Binder variants against hypoxanthine phosphoribosyltransferase

The target was hypoxanthine phosphoribosyltransferase from Parvularcula.

Target sequence: MADGMRTIFTTEDIDRRLGELAGEIIAGLGKQFTMVPILTGGFIFAADLARALTRAGADPEIDFIQLSSYGTGRVSSGEIQLVKDVTAPVEGQTVLLVDDVLDSGKSVSFARDLFTARGAARIMTCVAVDKTSIKGRDVKAEFRLFDMPDNAFLVGYGMDDAGSLRGLPTISALND

Starting minibinder sequence: SEKPFKELKENYEKFYRENISLSLAGKRAAWKEFFNKEFKKFMALGDLDALRRFIKTFEPYVKEFFKGQ

In silico complex, binder last:
């Protein structure tokens, strides 16, 4: 490999799956729910998904939650910091959490637990990539754009390498 | 430490007694205020384990307070 990066899912793959996924979500949740992307990684996927859902006849409310590691990236303790909370009430609402990748699931688990404690009526999770090779996860996604059976380090479509490559239109793996 | 969690339990018991008879809309509004007030206290501790435990402690509370709704 000349650059140490390979495309795993193309823009064509993503576009096709977005249309199919929007239908799956509507079949599972109906047309009345709030999308809550987990920033920053989930925002690109969530923007595409919201447009696909709209084309399929849903019009979800859109809010955001932003989580990050406590401290700097170099001295991360693994603690989750709530940088930006949702602005609208979730009590009694159906919530669709949206994230870029389900790896260990710590951010998704935190957000699901938080919204449960706040009294959300229903919480479902949608990810762009579900890394299915990882076992024993505390949380699962009900919806996914793609399954990925190996544990490659992914970049693009919101997924970054130390802040870089987040804007690549594909989902790609770095060779290390 | 256990002190914030003992206080949380006491605060929830009082909250329950004062608000359990409200309409569903009233209960949701009261819950929002109560949860956010306690959440701010636990955020201020700066302790991830305490915050995660706080959130988990609230799961049975929310289930109990909104039972049947």
């Amino acid at each position: 490999m000349a650059d140490g990066m390979r495309t795993i899912f193309t823009t064509e793959d993503i576009d096709r799956r977005l249309g199919e996924l929007a239908g799956e979500i509507i079949a599972g949740l109906g047309k009345q729910f709030t999308m809550v992307p987990i920033l920053t990684g989930g925002f690109i996927f969530a923007a595409d998904l919201a447009r696909a859902l709209t084309r399929a006849g849903a019009d979800p409310e859109i809010d955001f939650i932003q989580l990050s590691s406590y401290g700097t990236g170099r001295v991360s303790s693994g603690e989750i910091q709530l940088v930006k909370d949702v602005t609208a009430p979730v009590e009694g609402q159906t919530v669709l959490l949206v994230d870029d990748v389900l790896d260990s699931g710590k951010s998704v688990s935190f957000a699901r637990d938080l919204f449960t404690a706040r009294g959300a009526a229903r919480i479902m999770t949608c990810v762009a990539v579900d890394k299915t090779s990882i076992k024993g996860r505390d949380v699962k996604a009900e919806f996914r754009l793609f399954d990925m059976p190996d544990n490659a380090f992914l970049v693009g479509y919101g997924m970054d390498d130390a802040g870089s490559l987040r804007g690549l239109p594909t989902i790609s793996a770095l060779n290390d | 430490s256990e002190k914030p969690f003992k206080e949380l339990k006491e605060n929830y018991e009082k909250f329950y007694r004062e608000n359990i008879s409200l309409s569903l809309a009233g209960k949701r509004a009261a819950w929002k205020e109560f949860f956010n007030k306690e959440f701010k206290k636990f955020m201020a501790l700066g302790d991830l384990d305490a915050l995660r435990r706080f959130i988990k402690t609230f799961e049975p509370y929310v289930k109990e307070f909104f039972k049947g709704q």

All structures and binding outcomes described here were predicted by a computer model, and none was measured.

The first round applied K32N/F39L to the binder's second helix, replacing a lysine with a short amide and an aromatic ring with a smaller aliphatic group. The starting design could not be placed reliably on the target, so neither old residue had assignable contacts. Computed binding stayed about the same. The variant's placement was also uncertain, and the starting design remained the current lead.

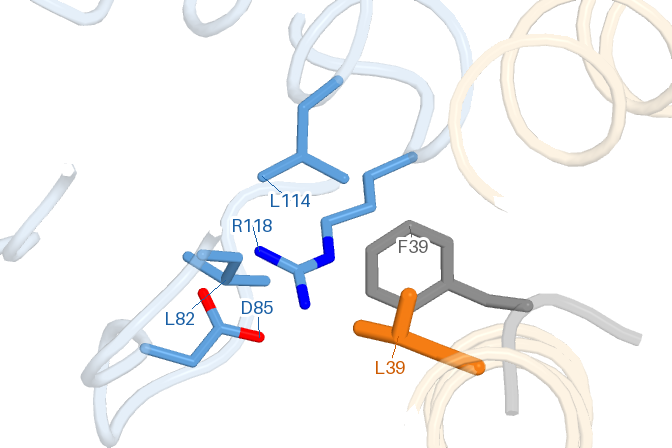
Binder edit F39L is shown with the old side chain in gray, the new one in orange, and target residues L82, D85, L114 and R118 in blue. Throughout, dashed lines are the polar contacts of just the one model drawn; the description keeps to bonds found in a majority of the models.

Round 2 made L48A/V62M in the binder's third helix, shortening one nonpolar side chain and lengthening another, again with no known contacts to start from. The variant was predicted to bind worse and was set aside. It had no dependable position on the target either, so contacts could not explain the decline.

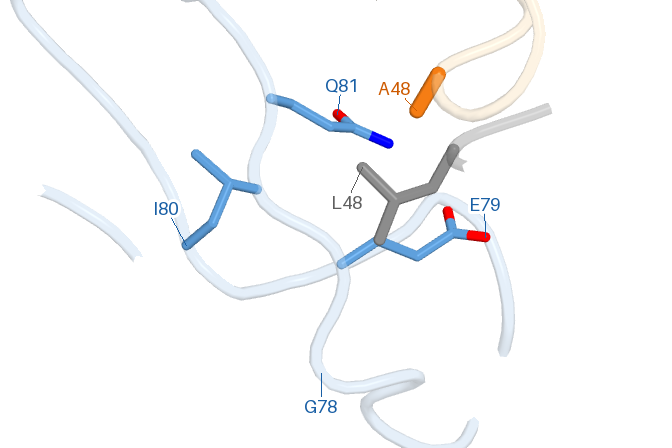
Binder edit L48A is shown with target residues G78, E79, I80 and Q81.

In round 3, F58I exchanged a third-helix phenylalanine, whose partners were likewise unknown, for a compact branched side chain. Computed binding went up, and this variant became the current lead. The binder now had a defined position, although its I58 only grazed target A117. So light a contact hardly accounts for the gain; removing the ring may have let the helices settle against each other or the target.

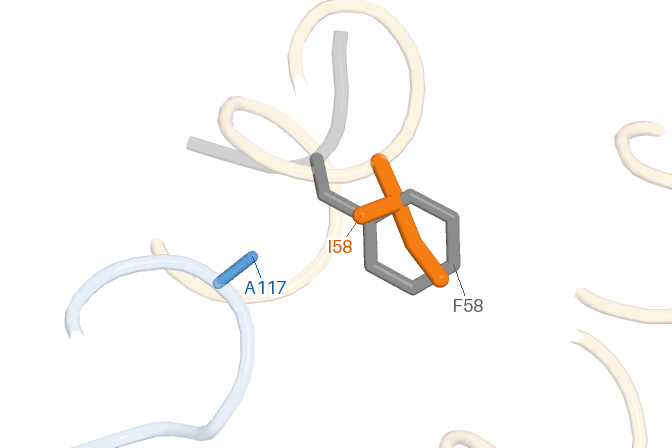
Binder edit F58I is shown beside target A117.

Round 4 combined K32R/V62N. Binder K32 had rested on P89 and E91 in a target loop, and binder V62 on A117 in a target helix. By the model, the variant was much less likely to bind, and it was dropped. Its placement became uncertain. Arginine preserved the positive charge, whereas asparagine put a polar group at a nonpolar contact, making V62N the likelier cause, though the edits were not tested apart.

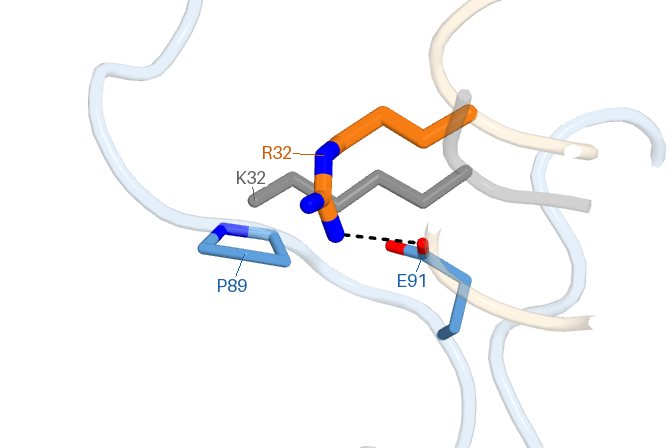
Binder edit K32R is shown with target residues P89 and E91.

The edit in round 5 was I55H, at a third-helix isoleucine that lay against target F110, D113 and L114. Computed binding fell sharply, and the current lead kept its isoleucine. No reliable arrangement of the complex emerged. A flat, polar imidazole was probably a poor substitute for a branched hydrocarbon on the hydrophobic surface formed by target F110 and L114.

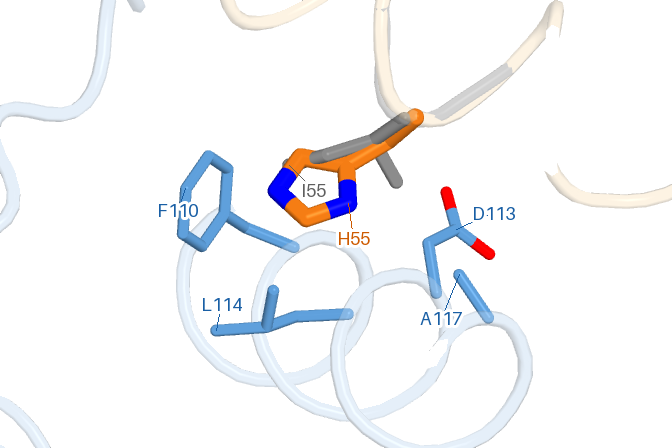
Binder edit I55H is shown with the variant laid onto the earlier design's pose, beside target F110, D113, L114 and A117.

Round 6 added a hydroxyl group through F39Y. The binder's phenylalanine had reached from the second helix to target L82, on a strand, and L114, on the target helix. The variant was predicted to bind worse and was not kept. Its tyrosine only brushed target L82, D85, L114 and R118, although binder I58 sat more firmly on target A117. The hydroxyl, which is costly to bury without a partner, may have drawn the ring away from the leucines.

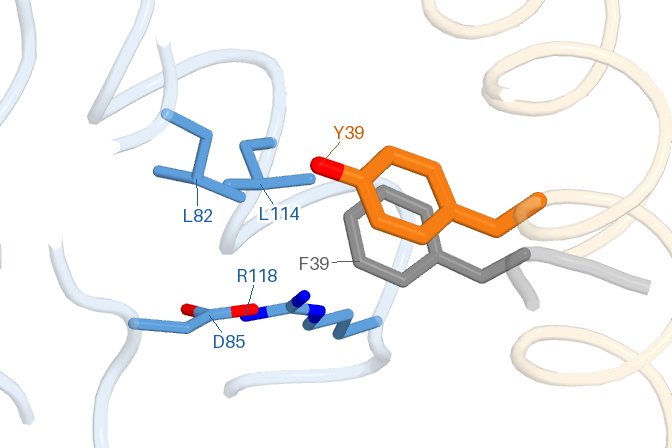
Binder edit F39Y is shown among target residues L82, D85, L114 and R118.

Round 7 tested K32R/R52V. Binder K32 had touched target P89 and E91, while R52, in the binder's third helix, had formed a hydrogen bond to the backbone of target G78. Computed binding went down steeply, and neither edit was retained. The model could no longer seat the binder with confidence. Valine lacks both the reach and the hydrogen-bonding groups of arginine, which might explain the loss, but this pair did not separate its effect from that of K32R.

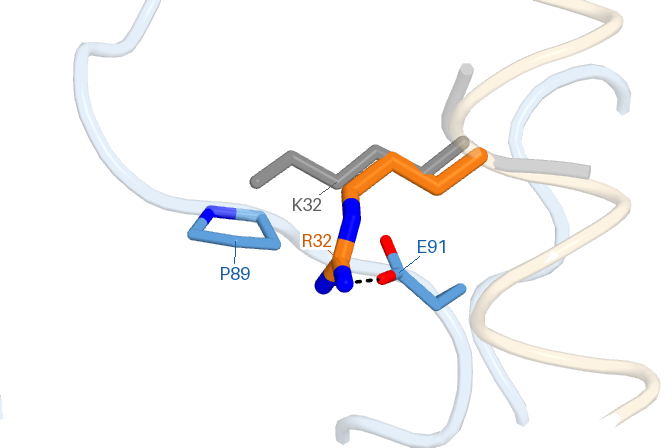
Target residues P89 and E91 are drawn around binder edit K32R.

In round 8, E59I replaced a third-helix glutamate that touched target T116 and lay near the similarly charged target D113. The variant was predicted to bind much better, so the current lead now carried F58I/E59I. The new isoleucine lay across target D113, T116 and A117. Binder I58 also settled onto target A117, while binder L48 lost contact with target Q81. The edit probably both relieved repulsion between acidic groups and extended the nonpolar surface meeting the target helix.

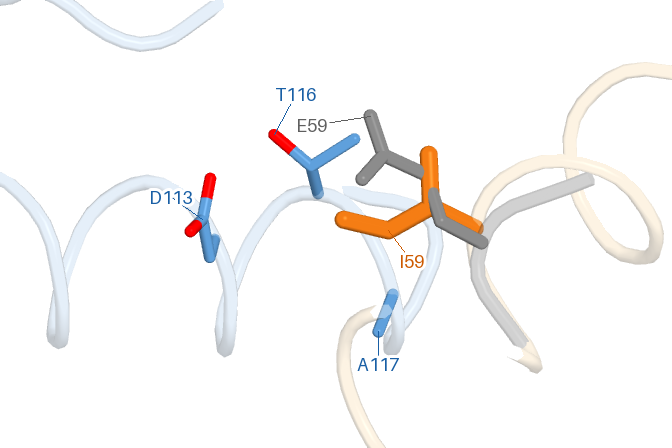
Binder edit E59I is shown with target residues D113, T116 and A117.

Round 9 introduced K32L/F35W in the second helix. Binder K32 had contacted target P89 and E91, and binder F35 had nestled among target L114, A117 and R118. By the model, this design was far less likely to bind, and it was discarded. The tryptophan kept the phenylalanine's partners, but the leucine touched only target E91, and binder F39 lost target L82 and L114. A new salt bridge from binder R52 to target E79 did not compensate. The larger ring may have displaced binder F39, one helical turn away, although lost loop contact could also have contributed.

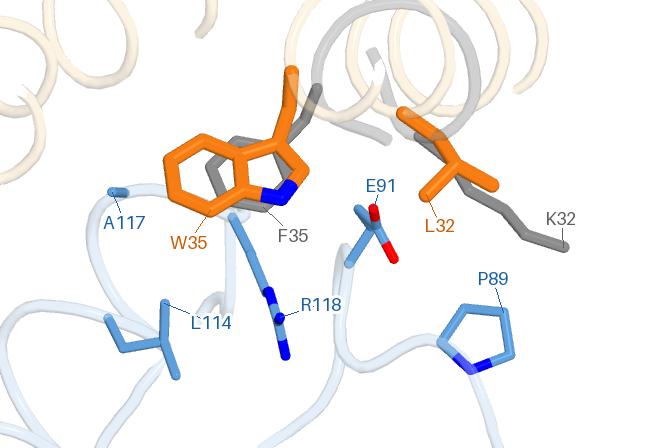
Binder edits K32L/F35W are shown with target residues P89, E91, L114, A117 and R118.

Round 10 paired a charge reversal with a small truncation, R28E/I59V. R28, in the binder's second helix, had leaned on target E91 and G92, and binder I59 had covered target D113, T116 and A117. A large drop in computed binding followed, leaving the current lead in place. The binder shifted: its E28 had no consistent partner, and its V59 reached only target D113. Binder W31 lost its packing against target R118 and binder K32 left the loop, while binder L51 met target F110. Repulsion from target E91 and reduced coverage of the target helix were both plausible causes.

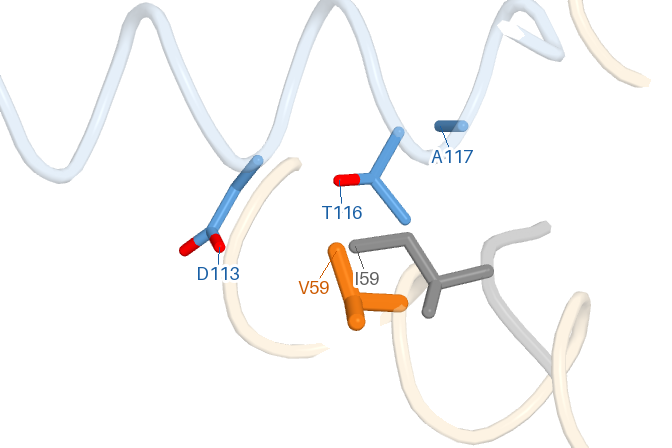
Binder edit I59V is shown with target residues D113, T116 and A117.

The edits in round 11 were K32H/D49K. Binder K32 had lain on target P89 and E91, and D49, in the binder's third helix, had been close to the acidic target E79. Computed binding rose, and both edits joined F58I/E59I in the current lead. The histidine preserved the loop contacts and added a hydrogen bond to target E91, while the new lysine rested against target E79. Binder L48 regained target Q81, and binder R52 came to lie on target F110 and D113. Either the hydrogen bond or the removal of charge repulsion could have helped, and their shares were not resolved.

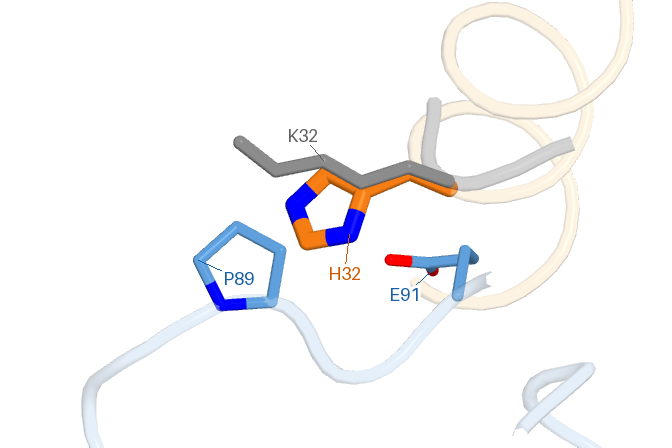
Binder edit K32H is shown with target residues P89 and E91.

Round 12 made R28T, putting a short neutral side chain where the binder's arginine had touched target E91 and G92. The variant was predicted to bind about as well, and the current lead was unchanged. Threonine still met target E91 but not G92, suggesting that neither the positive charge nor the longer reach was essential here.

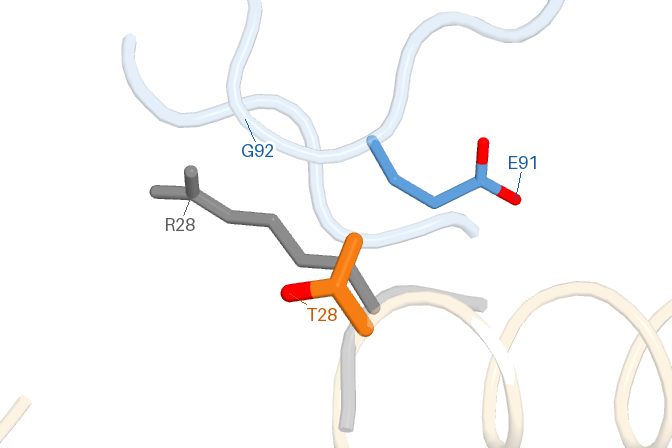
Binder edit R28T is shown with target residues E91 and G92.

In round 13, K49M removed the charge from the binder residue lying against target E79. Computed binding was essentially level, and lysine stayed. Methionine made the same contact. This suggested that any benefit of the earlier D49K came from removing the acid or supplying a longer side chain, more than from adding positive charge.

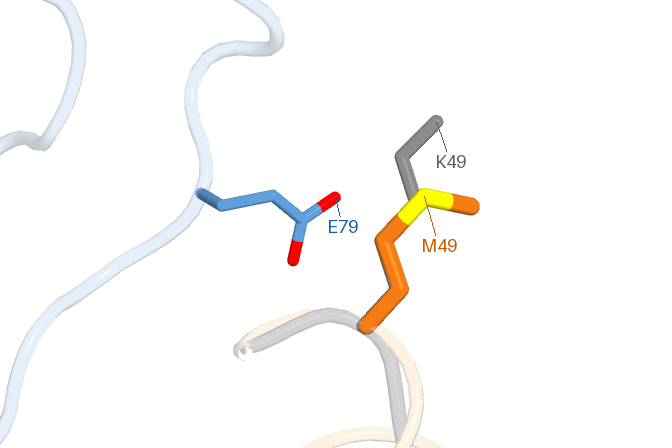
Binder edit K49M is shown beside target E79.

Round 14 tested F39M/R52H. Binder F39 had touched target L82 and L114. Binder R52 had lain along target F110 and D113, with a hydrogen bond to S109 and a salt bridge to D113. The variant was about as likely to bind, by the model, and was not adopted. Methionine retained only target L114, while histidine contacted target E79, I80 and F110 and formed a hydrogen bond to the I80 backbone. The new interactions may have offset those lost, though opposing effects of the two edits could not be excluded.

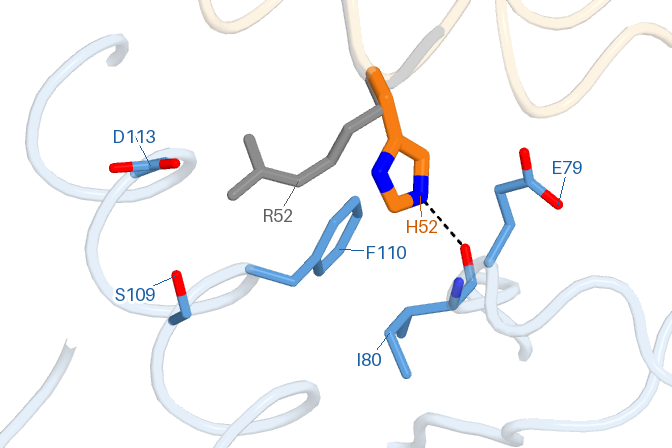
Binder edit R52H is shown with target residues E79, I80, S109, F110 and D113.

Round 15 applied H32R to the binder histidine that rested on target P89 and E91 and hydrogen-bonded to the latter. Computed binding held steady, so histidine remained. Arginine touched the same residues and formed a salt bridge with target E91, apparently an even exchange. Its tolerance here pointed toward V62N and R52V as the causes of the losses in rounds 4 and 7, although the surrounding sequence had since changed.

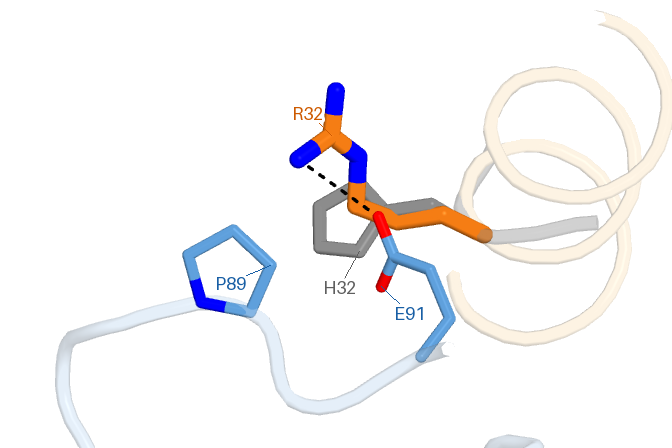
Binder edit H32R is shown with target residues P89 and E91.

Round 16 enlarged two side chains through H32W/V62M. Binder H32 had engaged target P89 and E91, and binder V62 had sat on target A117. The variant was predicted to bind much worse and was rejected. Tryptophan moved onto target V86, A88, P89 and R118 without the hydrogen bond to E91, and methionine met target G119 instead of A117. Binder R28 gained a salt bridge to target E91, binder F66 touched that same glutamate, and binder N36 hydrogen-bonded to target R118. However, binder R28, L48 and K49 lost target G92, Q81 and E79, respectively. The added bulk may have tilted the binder away from the target's E79 and Q81, but neither edit could be blamed alone.

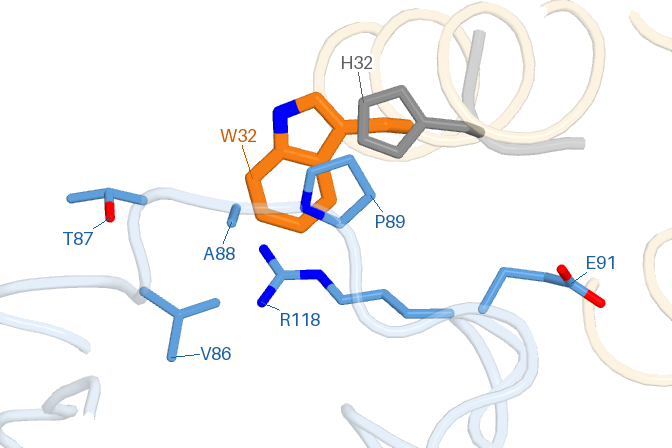
Binder edit H32W is shown with target residues V86, T87, A88, P89, E91 and R118.

The best design overall came from round 11 and carried K32H/D49K/F58I/E59I. It was predicted to bind much better than the start, with a confidently modelled interface.

Final sequence: SEKPFKELKENYEKFYRENISLSLAGKRAAWHEFFNKEFKKFMALGDLKALRRFIKTIIPYVKEFFKGQ

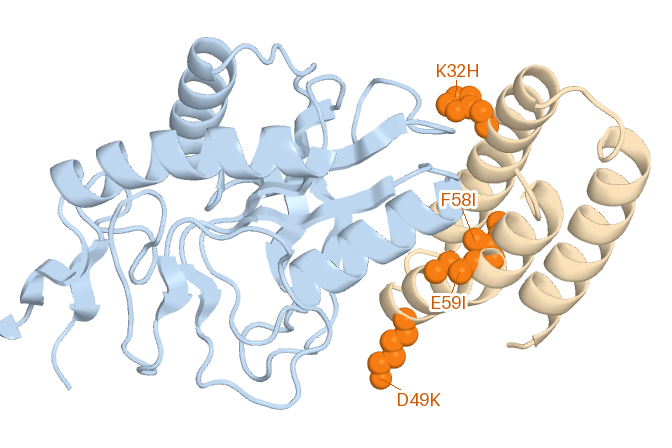
The whole final complex is shown with the target in pale blue, the binder in pale orange, and the side chains changed by K32H/D49K/F58I/E59I as orange spheres.

The predictions favored a hydrophobic binder face over target F110, L114 and A117 and the nearby strand residue L82. Binder I55, I58, I59 and V62 supplied branched aliphatic side chains along the target helix, while binder F35, F39 and M43 extended the cover to L82. Single edits supported isoleucine at binder positions 55, 58 and 59, and phenylalanine over tyrosine at 39. Binder W31 added a hydrogen bond to the backbone of target A117, and binder L48 met target Y70, E79 and Q81, though neither was edited alone.

Around this core, the predictions favored side chains compatible with the target's acidic residues. Near target E91, histidine or arginine served at binder position 32, and arginine or threonine at 28. Near target E79, lysine or methionine served at binder position 49. Binder R52 and K56 formed salt bridges with target D113, although histidine at 52 was tolerated alongside F39M. The results argued against acidic residues at binder position 59, and probably at 28 and 49, and against polar groups in the hydrophobic core. On the weaker evidence of paired edits, they also discouraged tryptophan at binder position 32 or 35, valine at 52, and asparagine or methionine at 62.